# Fitting a nanobody to a DUF2325 domain

The surface this nanobody covers is the edge of a β-strand and the side of a neighbouring helix on a DUF2325 domain-containing protein. The strand offers backbone groups for hydrogen bonding, while the helix presents a mix of small, polar and charged side chains. All structures and outcomes here are computed rather than measured, with each effect judged by comparing how favorably predicted interfaces are rated.

Target sequence: MSVVIIGGNDRMISEYKQICKEYQCKAKVFTQMPGNLKGQIGNPDLLVLFTSTVSHKMINSALKEASKKNLSIARCHSASSTALKSILSDHFIVS

Starting nanobody (VHH): DVQLQASGGGSVQAGGSLRLSCVASQNIDDMKNMGWYRQVPGSQRERVALIGKDSFFYAGSVEGRFTISRDNAKNSIYLQMNNLKPEDSAVYYCRAYDKREYWGQGTQVTVSS

The predicted pose of the binder on its target:
Amino acid sequence: MSVVIIGGNDRMISEYKQICKEYQCKAKVFTQMPGNLKGQIGNPDLLVLFTSTVSHKMINSALKEASKKNLSIARCHSASSTALKSILSDHFIVS
Amino acid sequence: DVQLQASGGGSVQAGGSLRLSCVASQNIDDMKNMGWYRQVPGSQRERVALIGKDSFFYAGSVEGRFTISRDNAKNSIYLQMNNLKPEDSAVYYCRAYDKREYWGQGTQVTVSS
């Protein structure tokens, strides 16, 4: 399983990756706009947007790429570790 | 126990719209998340859209076409489904989660080409 995280706190990058690892997910984290968003996003199983930390332009670009690639998207205002855990547990609920 | 009542399903032509409603038997202000799942016979139940305290989720197949919303005063969530496609045909289930998982009964959505 793979996750791309856009936004969040620079200080939290290692924490975000560790949390994703606990859900057996590989994570890429972009706390700032990457020069090649199209190529850098790839085809993750989940795209997570922490909207409080990113510009409207970055949000719109991410949504456009997700629509083109038919990617599942979670948007969350808070960028806390609790918010990320909540998103991942909702997405990866074992049935 | 939280009881969930889902409604709003029906038959519609491709390109049409439907609005699903899910009413909870008690206050939903503190629910960790609520949302909509769908299931086609012979397949696993698919996550469609979730709404949390600060967050929204949409499956890629519905992003830009479906909108989940919440009305705490009415203890309800809604799913506005626009530009419906035949592959959206399924039984749609409302789900709520706060320490425990609660499911509503399904409502059938049928989209003809």

Residues are numbered sequentially along each chain, not by an antibody scheme.

In the starting model, the binder's CDR2 runs alongside target strand I73–C76, with binder D54, F56 and Y58 making backbone hydrogen bonds to target H77, R75 and I73. Binder N33 and R47 reach target D90 and H91 on the helix. Mutations always refer to the binder, and each mutant is made from the running best and compared with it.

## CDR2 at the strand edge

What happens when D54N replaces an acid in CDR2 with its neutral amide?

Result: The mutant ranks about level with the starting design, which remains the running best. Binder D54 has a backbone hydrogen bond with target H77, whereas N54 only grazes target R75, C76 and H77. Neither that bond nor the negative charge appears essential.

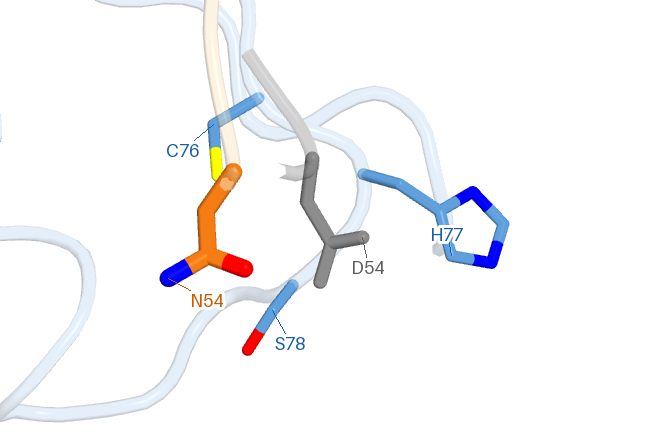
Binder mutation D54N beside target C76, H77 and S78, with the old side chain gray, the new one orange and target residues blue. The close-ups each come from a single predicted structure, whose polar contacts are dashed; a bond that most other predictions lack is treated as absent in the text.

How does F56L fare, trading an aromatic ring in CDR2 for a smaller aliphatic group?

Result: It is predicted to stabilize the complex and becomes the running best. Both residues make the same backbone hydrogen bond with target R75, so no new contact explains the gain. Phenylalanine may simply be bulkier than this position needs.

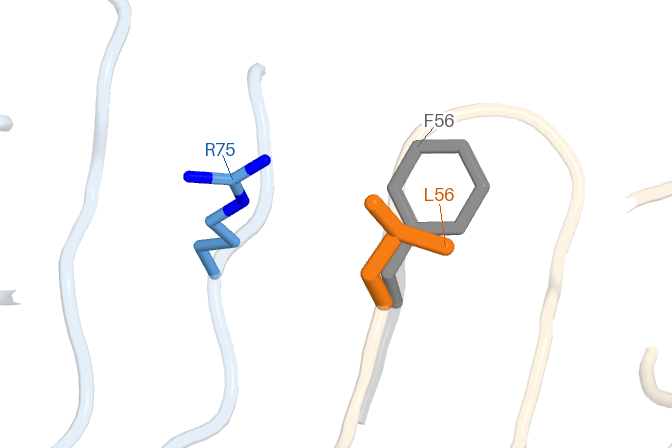
Binder mutation F56L with target R75.

What if the next two CDR2 residues become leucine, through F57L and Y58L?

Result: The ranking hardly moves, and neither mutation is kept. Binder F57 lies against target L46, S72, I73, A74 and H91, of which L57 retains only A74. L58 preserves the backbone bond with target I73. Elsewhere, binder D54 loses its hold on target H77 and binder G60 its bond to target S72, while binder K32 gains a hydrogen bond to target S89. These changes may offset one another.

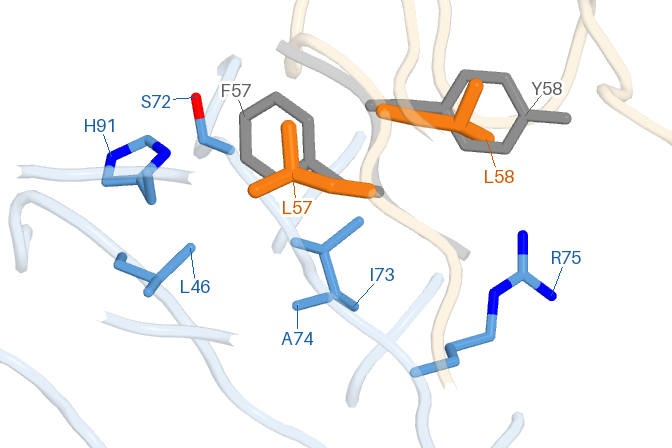
Binder mutations F57L and Y58L with target L46, S72, I73, A74, R75 and H91.

What follows from combining F57P in CDR2 with R95Q in CDR3?

Result: This mutant ranks far lower and is discarded. The model cannot place it reliably on the target, so its contacts are unknown. Binder R95 only brushes target I93, whereas F57 is well packed in the middle of the paired strand. Proline lacks a backbone NH and restricts the chain's shape, making it the likelier cause, though the two mutations are not separated.

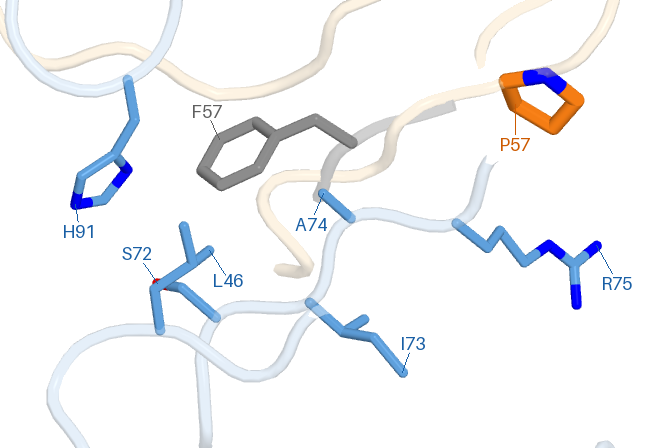
Binder mutation F57P, overlaid on the earlier design's pose, with target L46, S72, I73, A74, R75 and H91.

How does F57L behave alongside Y58V?

Result: Predicted stability is essentially unchanged, so the running best still carries only F56L. Binder L57 rests on target A74 and H91, a smaller footprint than phenylalanine's, and V58 keeps the backbone bond with target I73. Again, the strand seems able to manage without either aromatic ring.

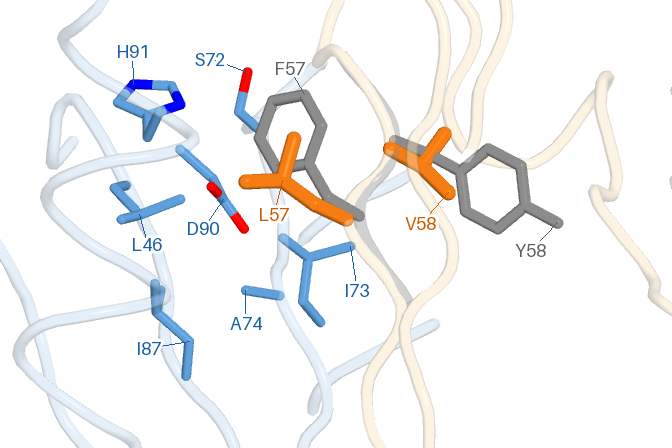
Binder mutations F57L and Y58V with target L46, S72, I73, A74, I87, D90 and H91.

And what about F57P together with Y58K?

Result: The pair is predicted to destabilize the complex severely and is dropped. No dependable binding arrangement emerges to show what becomes of the packing at binder position 57 or the bond from position 58 to target I73. Lysine may contribute, but proline is common to both mutants that lose their placement, which points to a distorted CDR2 strand.

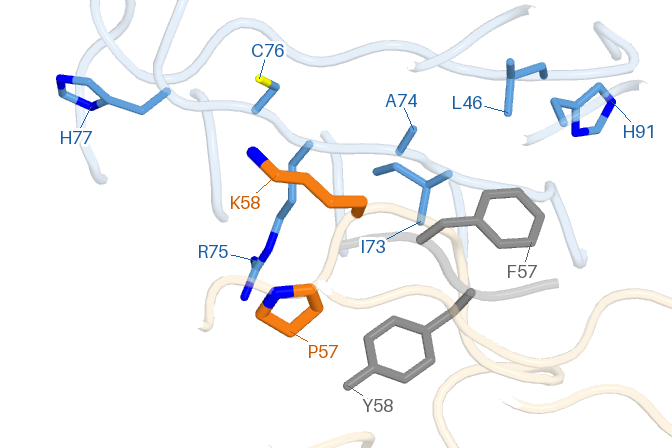
Binder mutations F57P and Y58K, overlaid on the earlier design's pose, with target L46, I73, A74, R75, C76, H77 and H91.

## Side chains along the paired strand

What does L56T do by placing a small polar residue in CDR2?

Result: The mutant ranks far higher and takes over as the running best. The backbone bond with target R75 persists and binder F57 slips away from target I73, so the contacts do not account for the size of the gain. Threonine branches at its β-carbon, a shape that favors strands, and it may help hold CDR2 ready for pairing while adding little bulk.

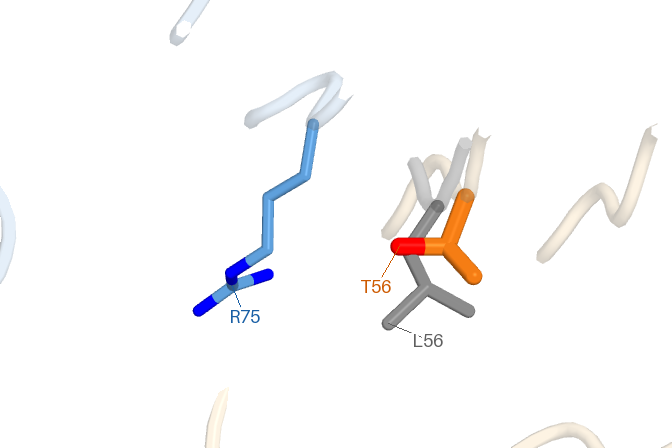
Binder mutation L56T with target R75.

What is the effect of removing a hydroxyl group with Y58F?

Result: A more stable complex is predicted, and F58 is carried forward with T56. The backbone bond with target I73 remains, while binder R47 loses a hydrogen bond to the backbone of target H91. The hydroxyl is evidently dispensable in the model, but the contacts leave the improvement unexplained.

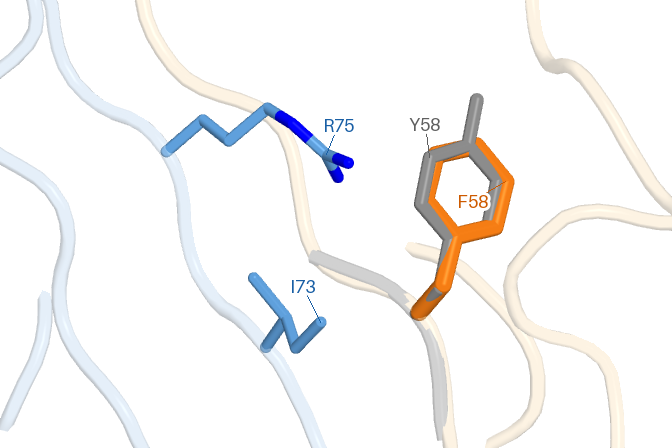
Binder mutation Y58F with target I73 and R75.

How does the interface respond to a larger ring, F57W?

Result: Tryptophan ranks lower, so F57 stays. Binder W57 still touches target S72, A74 and H91, but exchanges L46 for I73. Binder G60 loses its bond to target S72, while binder K32 gains a hydrogen bond to target S89 and a salt bridge with D90. The larger ring probably fits less well between strand and helix, and the added polar contacts do not rescue it.

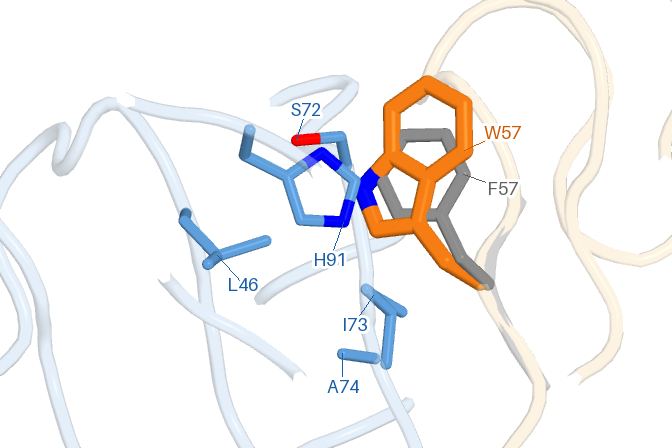
Binder mutation F57W with target L46, S72, I73, A74 and H91.

What happens with the long, positively charged side chain of T56K?

Result: The mutation is predicted to destabilize the complex greatly, and threonine is retained. The backbone bond with target R75 survives, binder R47 regains the backbone of target H91, and binder F57 touches target I73 again. The loss presumably comes from giving up threonine's compact, strand-favoring shape and putting a positive charge near R75. That reading fits the whole series, in which threonine outranks leucine and leucine outranks phenylalanine.

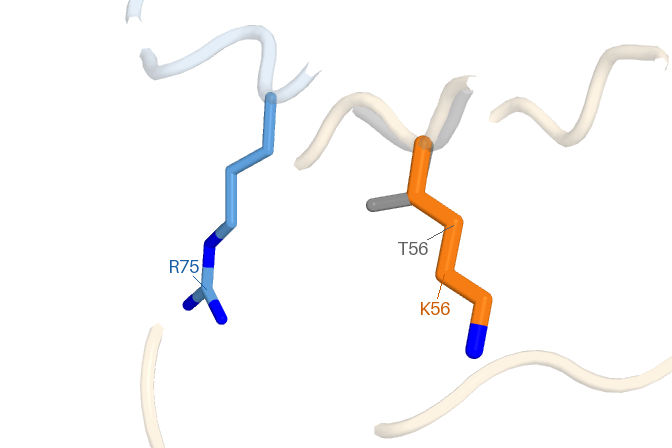
Binder mutation T56K with target R75.

Where does F58L rank when made alone?

Result: It roughly ties with the running best, which keeps F58. Binder L58 makes the same backbone bond with target I73, and neighbouring F57 picks up contact with that residue. Position 58 appears to work mainly through its backbone, with no need for a ring.

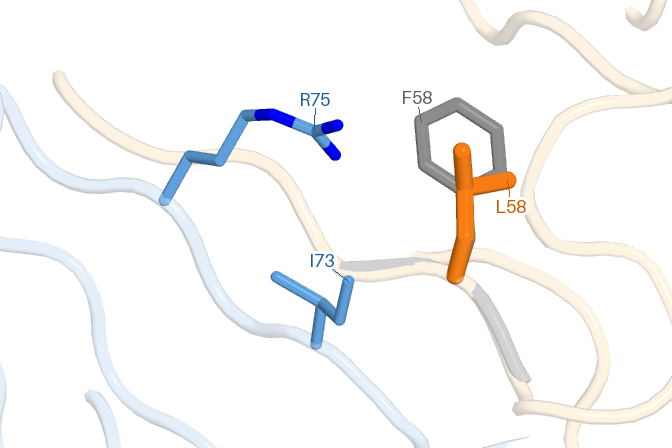
Binder mutation F58L with target I73 and R75.

## Between strand and helix

What comes of shortening a CDR2 side chain with L50V?

Result: The predicted complex is less stable, so leucine stays. Binder L50 leans against target D90 on the helix, while V50 makes no lasting contact with the target. Valine is probably too short to reach, which suggests that even a charged residue such as D90 offers useful packing surface.

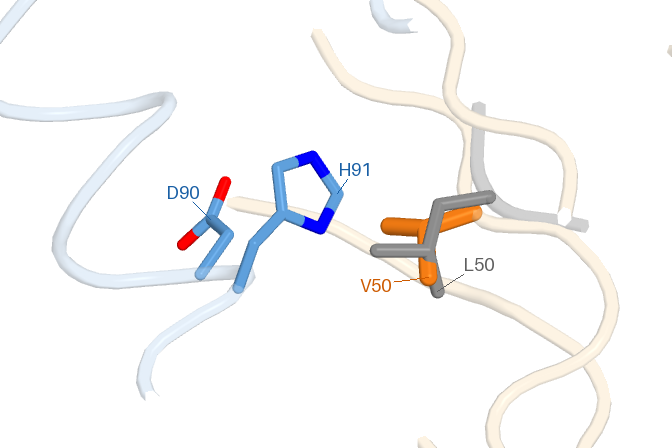
Binder mutation L50V with target D90 and H91.

How do two isoleucines in CDR2, D54I and F57I, fare together?

Result: The mutant ranks higher and becomes the running best, with both mutations joining T56 and F58. Binder D54 had touched target H77 and hydrogen-bonded to the backbones of H77 and S78. I54 instead settles against target C76, A83 and S86, a patch of small side chains plausibly suited to a hydrophobic partner. Binder I57 keeps target A74 and H91, gives up L46 and S72, and adds D90.

The binder also shifts position. Its K32 gains a hydrogen bond to target S89 and a salt bridge with D90, and its N33 now presses against D90. Hydrogen bonds from binder R47 to the D90 backbone and from binder G60 to target S72 disappear. Neither isoleucine is tested alone, so the credit belongs to the pair.

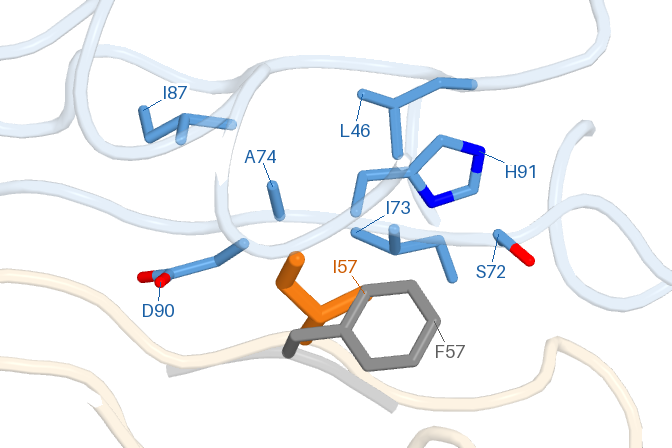
Binder mutation F57I with target L46, S72, I73, A74, I87, D90 and H91.

What does a negative charge in CDR2, F58E, bring?

Result: There is no appreciable change in rank, and F58 remains. Binder E58 keeps the backbone bond with target I73 and adds a salt bridge with target R75. Such a bridge may only repay the cost of drawing its charges away from water. Like leucine, glutamate is tolerated without a predicted benefit.

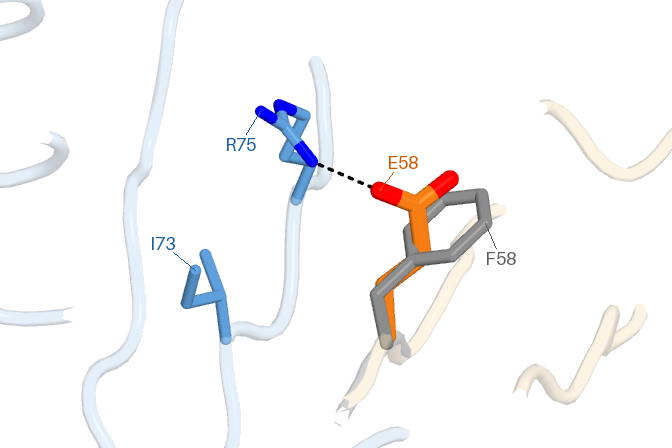
Binder mutation F58E with target I73 and R75.

## Around target D90

What changes when G52S gives a CDR2 glycine a small side chain?

Result: The predicted effect on stability is negligible, and glycine is kept. Either residue only skims target D90. Binder Y97 gains contact with target V94, while binder I54 loses target S86 and binder I57 loses D90. Serine seems to fit without supplying a useful interaction of its own.

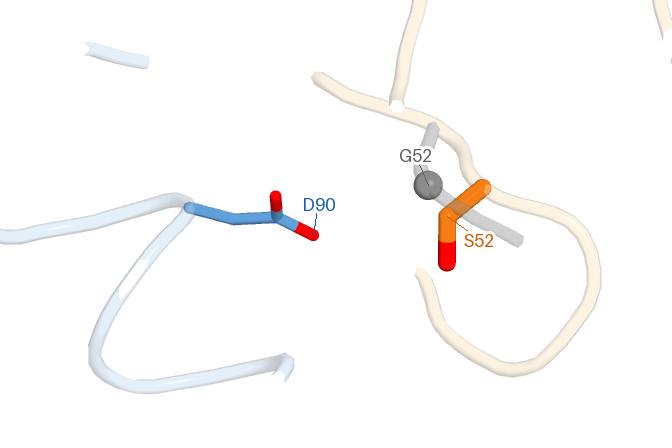
Binder mutation G52S with target D90.

How does N33R perform, putting a positive charge in CDR1?

Result: It ranks lower and is not adopted. Binder N33 hydrogen-bonds to target D90 and lies against it. R33 forms a salt bridge with D90, bonds to target S89 and touches D90 and V94. Binder Y37 also reaches target S95, and binder R47 bonds to the backbones of target D90 and V94. However, binder K32 loses its links to both S89 and D90. Arginine appears to displace a neighbour already doing the same job, while giving up asparagine's compact fit.

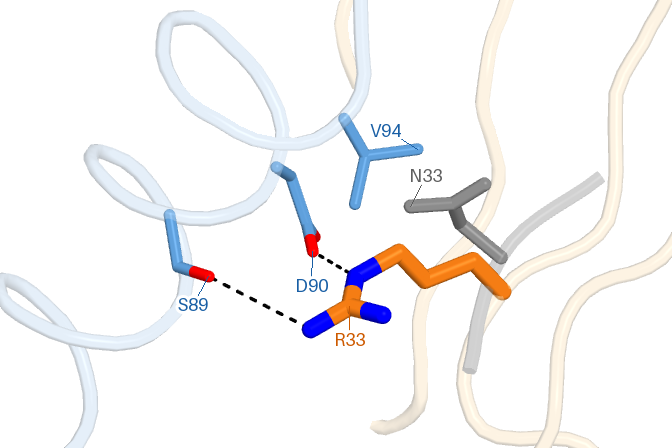
Binder mutation N33R with target S89, D90 and V94.

## The whole interface

The best design overall carries D54I, F56T, F57I and Y58F. It ranks far higher than the starting nanobody, and its interface is predicted with confidence.

Final sequence: DVQLQASGGGSVQAGGSLRLSCVASQNIDDMKNMGWYRQVPGSQRERVALIGKISTIFAGSVEGRFTISRDNAKNSIYLQMNNLKPEDSAVYYCRAYDKREYWGQGTQVTVSS

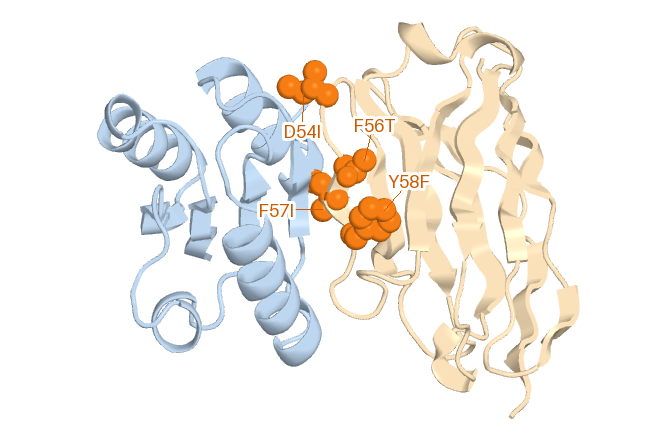
The final complex, with the target pale blue, the binder pale orange and side chains that differ from the start shown as orange spheres.

The predictions favor a binder that pairs with the target's strand edge, joining binder positions 56 and 58 to the backbones of target R75 and I73. Position 56 does best with compact, β-branched threonine. Position 58 is permissive, with phenylalanine preferred to tyrosine and about matched by leucine or glutamate. Position 57 suits a medium-sized hydrophobic side chain against target A74 and H91, and the best model combines isoleucine there with I54 against target C76, A83 and S86.

On the helix, the models favor surrounding target D90 with a lysine at binder position 32, a short hydrogen-bonding asparagine at 33 and a leucine at 50 long enough to reach it. Binder R47 holds target H91, and binder E63 forms a salt bridge with target R75, although neither is tested by mutation.

The predictions argue against lysine or a bulky ring at 56, tryptophan and most likely proline at 57, valine at 50 and arginine at 33. On this surface, they reward side chains that fit and support the strand pairing more consistently than they reward extra salt bridges.